User: The target is flagellar assembly factor FliW.

Target sequence: MKFDISVPLLGFEDTKQVELQKIDDVFMKMVSCEDEHISFTLIDPFVLREYDFEVPNNVKDIMEIDEKSNLLILNIVLIQTPIESSVVNFIGPLIFNTDNNRAAQIILGESTKYGVAEKISTFLNK

Starting binder: QPPPNPDYIQFRYMLPKYGGDEEEIEELEYEEFTEEELEELIRELYEMIVEALRRRGLSLEDRRRQ

The two are predicted to dock like this:
């Protein structure tokens, strides 16, 4: 499934279109349609924690998001070794609108309680 | 020299501008994986997540209802 990037990925503003490829029920791979060497590993954050945030109104407008929109929320993960040291970006979620194939990365404000690089192992030992 | 990992670039160079613990971010290592190595590591992590949920009496479906 391909998505047009409506709000640029941090550090990758030349990536205008991505393809989502399912790995399993938790992880997806996001690949730049412009350069296949640019790829990200994404995780479903809801399997790890309670996760809730507001989408800024300007992003909602650009993405054409309303109460009925079918959204996919995924977060970038950095795989480390040992695997328990892998981290997730909870302040920079990706939003995929599956109704119109638009995507965005948003950056959550300082009022959130989420971290930039939180270890996945933190959420597994509860 | 292999190109930098896109995931690593966001974590190490872009995201610190928006907060986070600089000491924890600086501990992140640049690691290169082949596609096959990355797929294996992701599968291992997937299995750890599912097992952790199972120990709590939960399933992936239970968590997704958040």
């Amino acid at each position: 499934m391909k998505f047009d990037i409506s709000v640029p990925l941090l550090g990758f503003e030349d990536t205008k279109q991505v393809e989502l490829q399912k790995i399993d029920d938790v992880f997806m791979k996001m690949v730049s349609c412009e350069d296949e060497h640019i790829s990200f590993t994404l995780i479903d954050p809801f399997v790890l924690r309670e996760y809730d945030f507001e989408v800024p109104n300007n992003v909602k407008d650009i993405m054409e998001i309303d109460e009925k929109s079918n959204l996919l929320i995924l977060n970038i993960v950095l795989i480390q070794t040992p695997i328990e040291s892998s981290v997730v970006n909870f302040i920079g979620p990706l939003i995929f609108n599956t109704d119109n194939n638009r995507a965005a990365q948003i950056i959550l404000g300082e009022s959130t309680k989420y971290g930039v690089a939180e270890k996945i192992s933190t959420f597994l030992n509860k | 020299q292999p190109p930098p990992n896109p995931d690593y670039i966001q974590f190490r160079y872009m995201l610190p501008k928006y907060g986070g613990d600089e000491e924890e971010i600086e501990e992140l290592e640049y690691e290169e994986f082949t596609e096959e190595e990355l797929e294996e590591l992701i599968r291992e992590l997937y299995e750890m997540i599912v097992e952790a949920l199972r120990r709590r009496g939960l399933s992936l479906e239970d968590r997704r209802r958040q």

Every structure and outcome discussed here is a model's prediction, not an experimental finding.

With the starting binder as the template, is F11V predicted to bring about stronger binding?

Expert: No, predicted binding matches the template, which stays. Binder F11 covers a patch including target I76, L78, V87, N89 and A117, whereas valine reaches only L78. The aromatic ring appears dispensable.

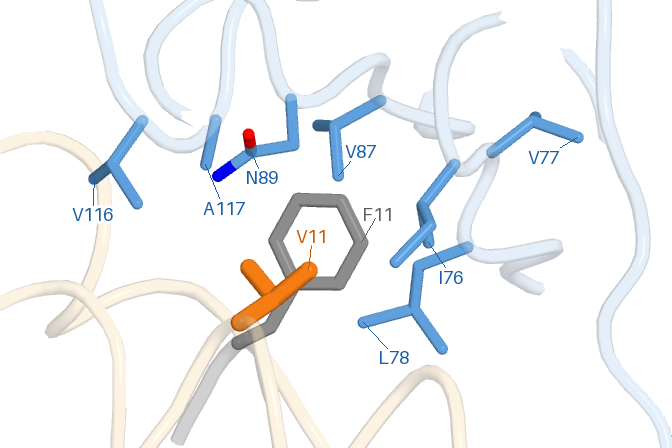
F11V near target I76, L78, V87 and N89, with the old side chain gray, the new one orange and target residues blue. Only one of the repeated predictions is pictured each time, with dashes for its possible hydrogen bonds; the text follows the consensus of the predictions, so the two can differ.

User: Is the I9L variant worse at binding than the template?

Expert: No, they are predicted to be comparable, so I9 stays. Isoleucine and leucine, hydrophobic and alike in size, both rest against target F12.

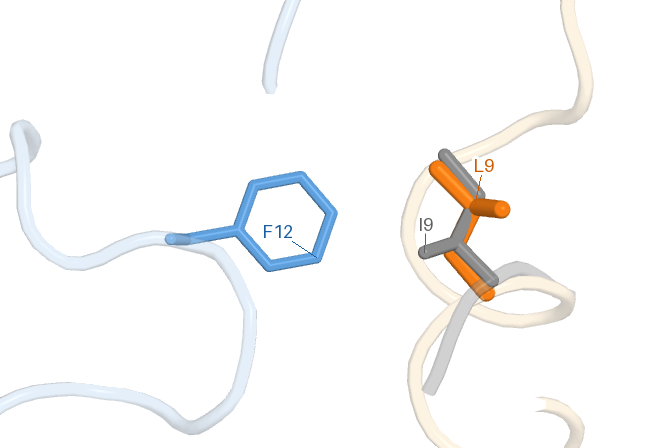
I9L beside target F12.

User: I need a binder at least as good as the template. Does F11I+E29K clear that bar?

Expert: Yes, it surpasses it in the predictions and becomes the template. Binder I11 keeps only target N89 from the old patch. In the binder's loop, K29 retains the backbone hydrogen bond to target Q80, leans against that residue and adds a hydrogen bond to the backbone of target T81. Neither substitution is tested alone, so the credit belongs to the pair.

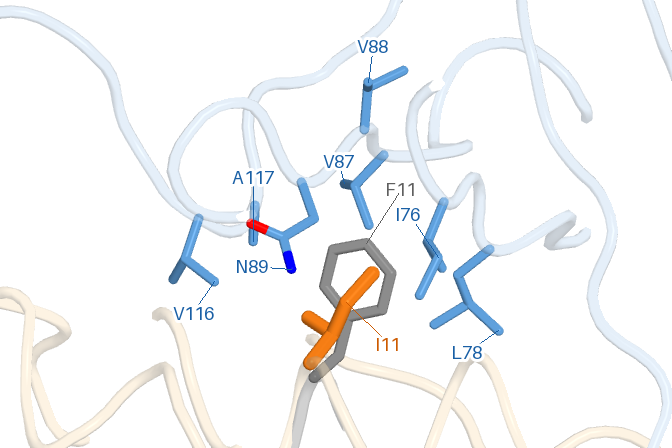
F11I among target I76, L78, V87 and N89.

User: In what direction, if any, would A52M move binding?

Expert: Predicted binding stays put, and A52 remains. Both side chains meet target L124 from the binder's third helix, and the longer methionine finds no additional partner.

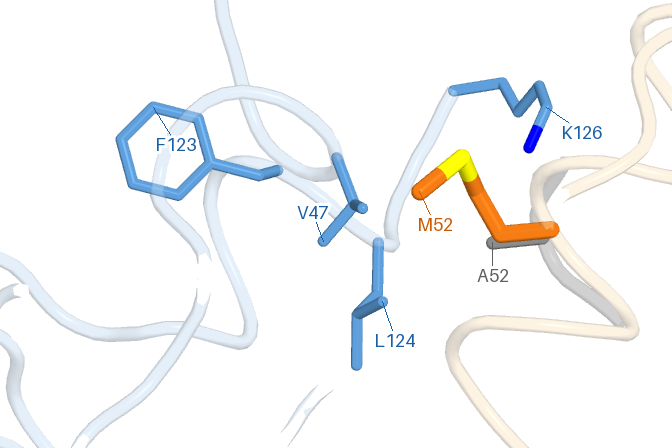
A52M near target F123 and L124.

User: Briefly, what is the expected effect of I49M?

Expert: No appreciable effect is expected, so I49 stays. Methionine keeps target F27, L48 and L124 while trading V47 for V26 and I43. This greasy surface seems to accept either shape.

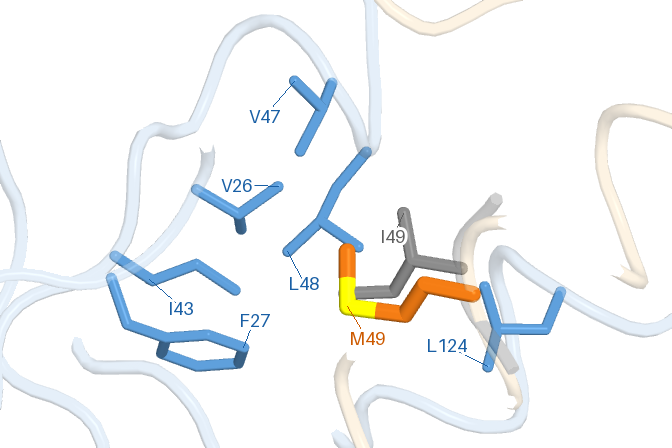
I49M among target F27, V47, L48 and L124.

User: Does the L15Y+Q66K variant outperform the template?

Expert: No, it is predicted to underperform and is dropped. Binder L15 sits against target V116 and A117, while tyrosine only grazes V116, perhaps being too bulky. At the binder's tip, Q66 has no steady partner and lysine merely brushes target L71. The two effects cannot be separated.

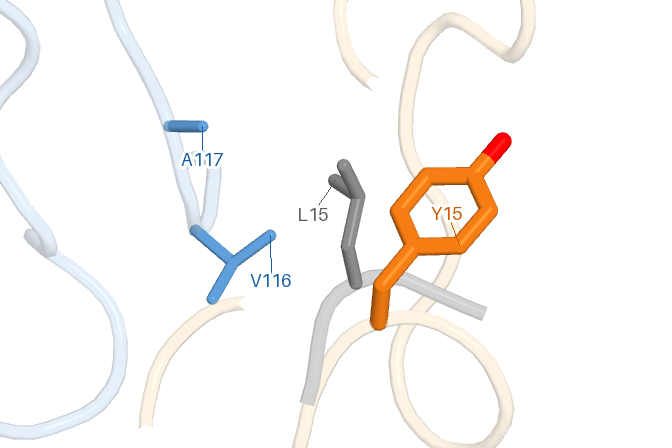
L15Y beside target V116 and A117.

User: Does R56E bring about stronger binding?

Expert: Yes, stronger binding is predicted, and R56E joins the template. Arginine only skims target F123, and glutamate only skims target N125, so direct contacts explain little. Nearby, binder R63 gains hydrogen bonds to the backbone of target V47 and L48, suggesting an indirect effect.

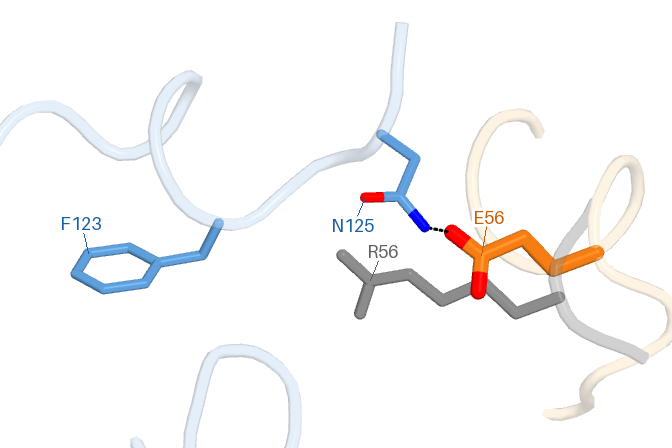
R56E near target F123 and N125.

User: Is the L41K variant worse at binding than the template?

Expert: No, the two are comparable in the predictions, and the template is unchanged. Binder L41 touches target I79, T81 and I83. Lysine keeps I79 and I83, plausibly through its hydrocarbon stem.

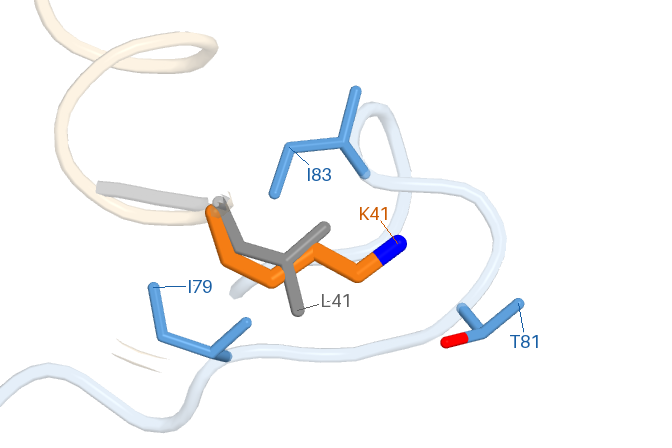
L41K beside target I79, T81 and I83.

User: Is L45D+R64L at least as good as the template?

Expert: No, it is predicted to fall far short and is discarded. Binder L45 nestles among target F27, I83 and I120, while binder R64 forms a salt bridge with target D44 and a hydrogen bond to the backbone of target D25. The variant cannot be placed reliably, so its contacts are unknown. Burying a charge and removing the salt bridge could each hurt.

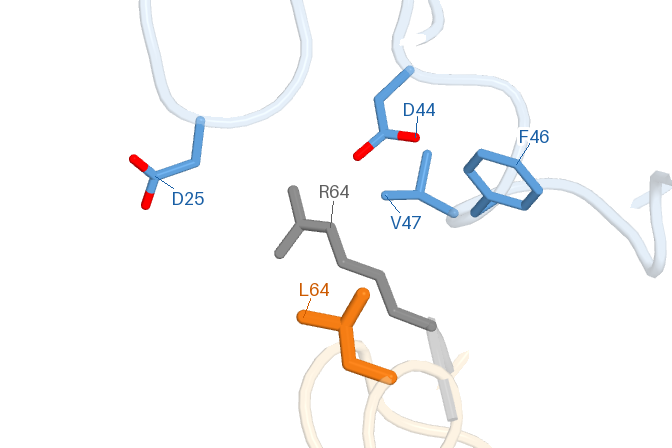
R64L with target D25, D44, F46 and V47.

User: Which way, if any, would L28I move binding?

Expert: Neither way in the model, so L28 stays. This loop leucine lightly brushes target L78, Q80 and V87, and isoleucine settles against V87 with no evident benefit.

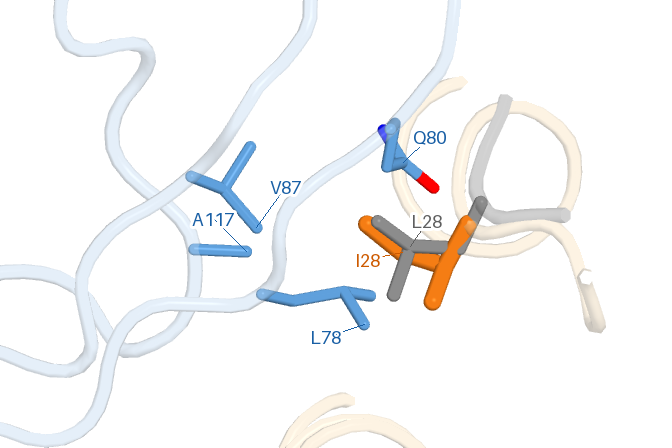
L28I near target L78, Q80 and V87.

User: What effect is expected from M14W?

Expert: It is expected to diminish binding, so M14 stays. Methionine fits among target L10, N89, I91, I107 and V116, but tryptophan reaches only L10 and G11. Binder Q10 also loses its hydrogen bond to target N89. The rigid ring is probably too large for this pocket.

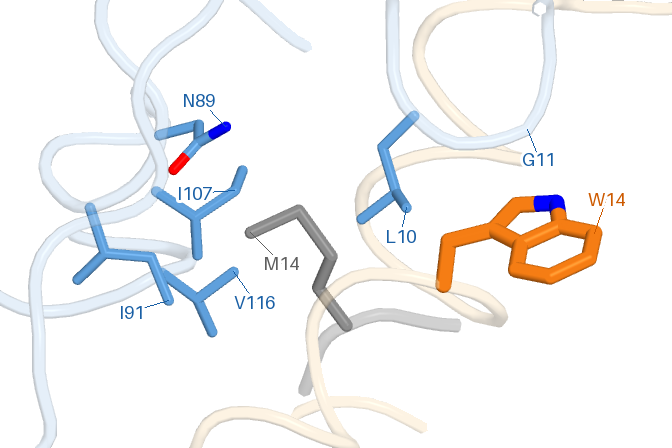
M14W among target L10, N89, I91, I107 and V116.

User: Does I42F+Y46I outperform the template?

Expert: No, it underperforms in the predictions and is set aside. Binder position 42 still meets target I23, F27, T41 and I79, and position 46 still meets target D24, V26 and F27. However, binder I49 loses target F27 and I120, so shifting bulk along the helix may disturb its fit. Neither substitution can be blamed alone.

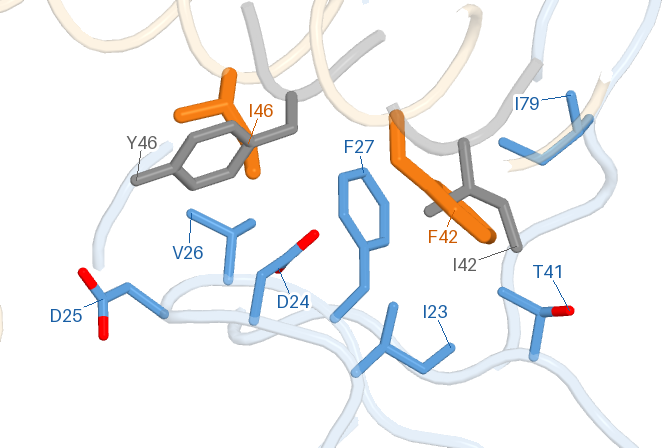
I42F+Y46I near target I23, D24, V26, F27 and I79.

User: Does E31D make binding stronger?

Expert: No, modelled binding matches the template, which keeps E31. Both acids form hydrogen bonds to the backbone and side chain of target T81, so the shorter reach seems sufficient.

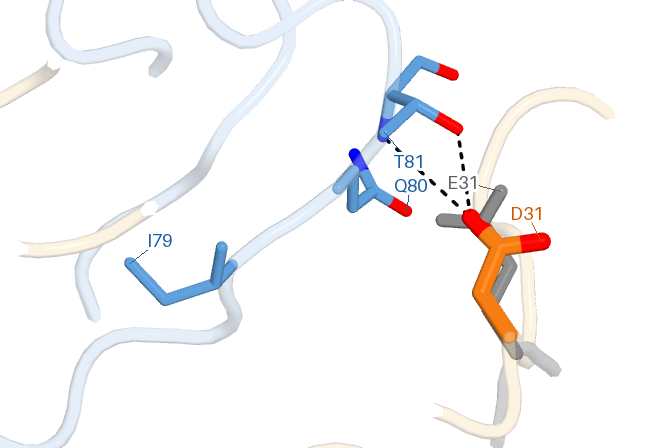
E31D beside target Q80 and T81.

User: Is the P6N variant a worse binder than the template?

Expert: No, it is predicted to be better and is carried forward. Binder P6 lies against target F12, I38 and F40. Asparagine gives up I38 but keeps both rings and adds a hydrogen bond to the backbone of target S39. Proline cannot donate such a bond, which may explain the gain.

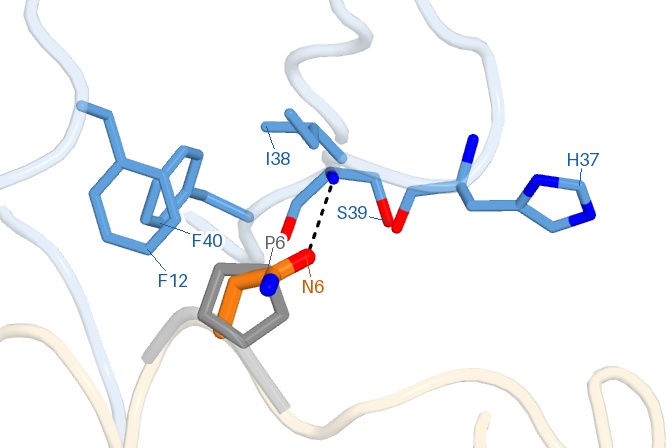
P6N near target F12, I38, S39 and F40.

User: With the template as the bar, does R63L clear it?

Expert: Yes, it matches it in predicted binding, though R63 stays. Leucine keeps contact with target V47 but loses the hydrogen bonds to the backbone of target V47, L48 and F123. Those bonds appear dispensable, or new contacts elsewhere offset them.

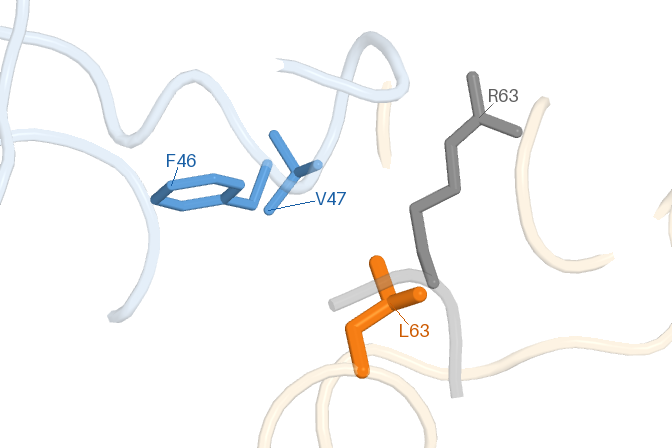
R63L near target F46 and V47, with the old binder laid onto the new pose.

User: In what direction would N6R+Q10N move binding, if at all?

Expert: Sharply downward in the predictions, so the template stands. Binder R6 regains target I38 but loses the hydrogen bond to the backbone of target S39. Binder N10 keeps glutamine's hydrogen bonds to target L10 and Q105, adds one to N89 and touches I76. These contacts do not explain so large a drop.

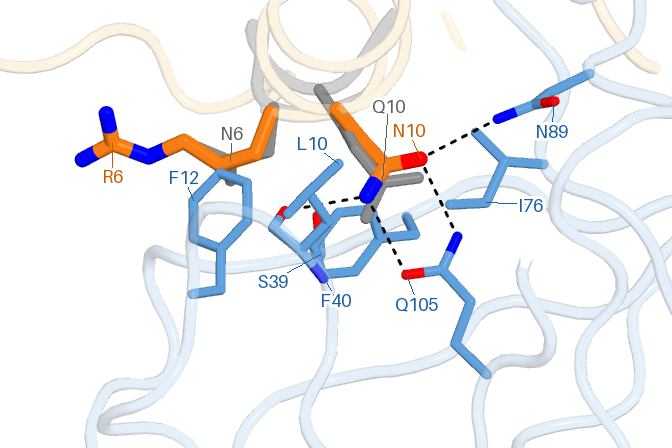
N6R+Q10N among target L10, F12, S39, N89 and Q105.

User: What is the expected effect of L41K on the present template?

Expert: It is expected to enhance binding, and it is adopted. Of leucine's target partners I79, T81 and I83, lysine keeps only I79, while binder L45 picks up I83. The same substitution is neutral without P6N, so the benefit may depend on context, but the contacts give no clear reason.

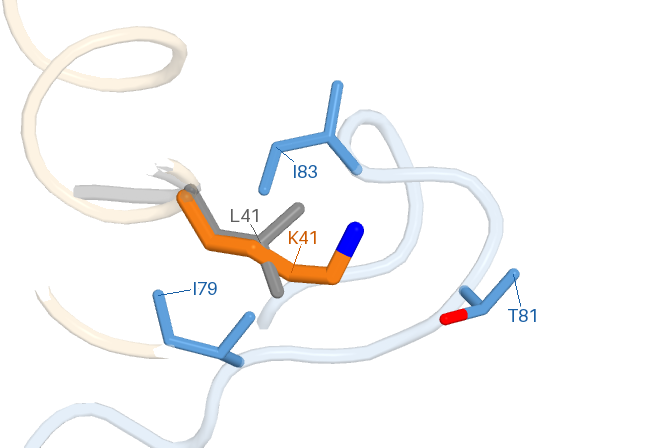
L41K with target I79, T81 and I83.

User: Does N6G+K29E outperform the template?

Expert: No, it is predicted to underperform by a wide margin and is rejected. Binder G6 still has a backbone hydrogen bond with target S39, but loses target F12, F40 and the bond to H37. Glycine may also loosen the helix. Binder E29 keeps the backbone bond to target Q80 while reversing the charge, and either substitution could contribute.

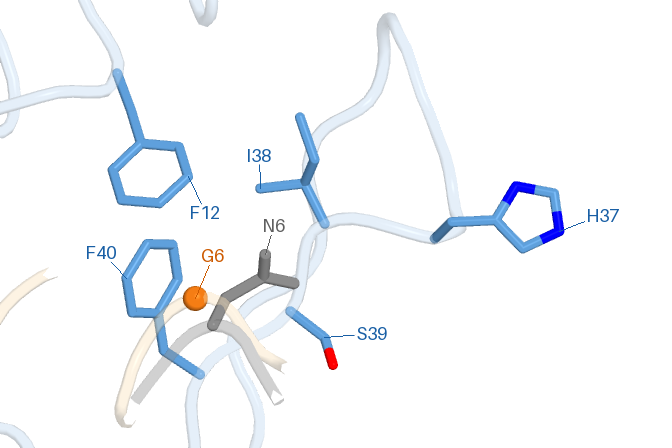
N6G near target F12, H37, S39 and F40.

User: Which design is best overall?

Expert: The one carrying P6N+F11I+E29K+L41K+R56E, which is predicted to bind far better than the starting binder, with a confidently modelled interface.

Its sequence: QPPPNNDYIQIRYMLPKYGGDEEEIEELKYEEFTEEELEEKIRELYEMIVEALRREGLSLEDRRRQ

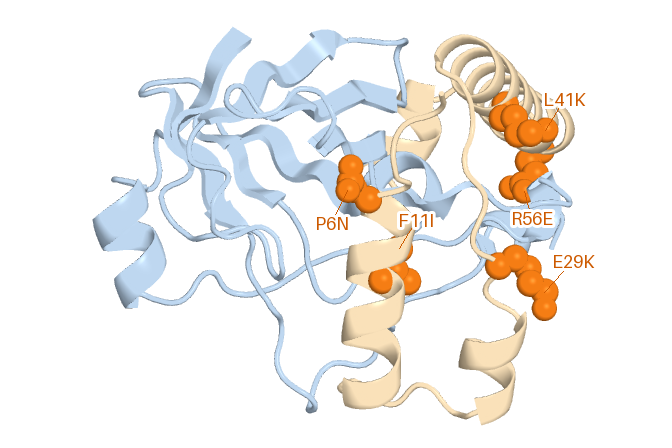
The final complex, with the target pale blue, the binder pale orange and side chains that differ from the start as orange spheres.

User: What does this target want from a binder?

Expert: On the binder's first helix, the predictions favor asparagine at 6, bonding to the target backbone around S39, and flexible aliphatic residues at 14 and 15, near target V116. Binder Q10 supplies hydrogen bonds to target L10, N89 and Q105, and position 11 needs no ring. In the loop, either acid at 31 suits target T81, and lysine at 29 is favored together with isoleucine at 11.

Further along, the favored design sets binder I42, L45, Y46 and I49 on the hydrophobic surface around target F27, and pairs binder R64 with target D44. Glutamate is favored at 56, as is lysine at 41 in the final context.

The predictions argue against tryptophan at 14 and the pairs L15Y+Q66K and I42F+Y46I, and most strongly against L45D+R64L, N6R+Q10N and N6G+K29E. By inference, avoid extra bulk in snug pockets, charge on the hydrophobic face and loss of the amide at binder position 6.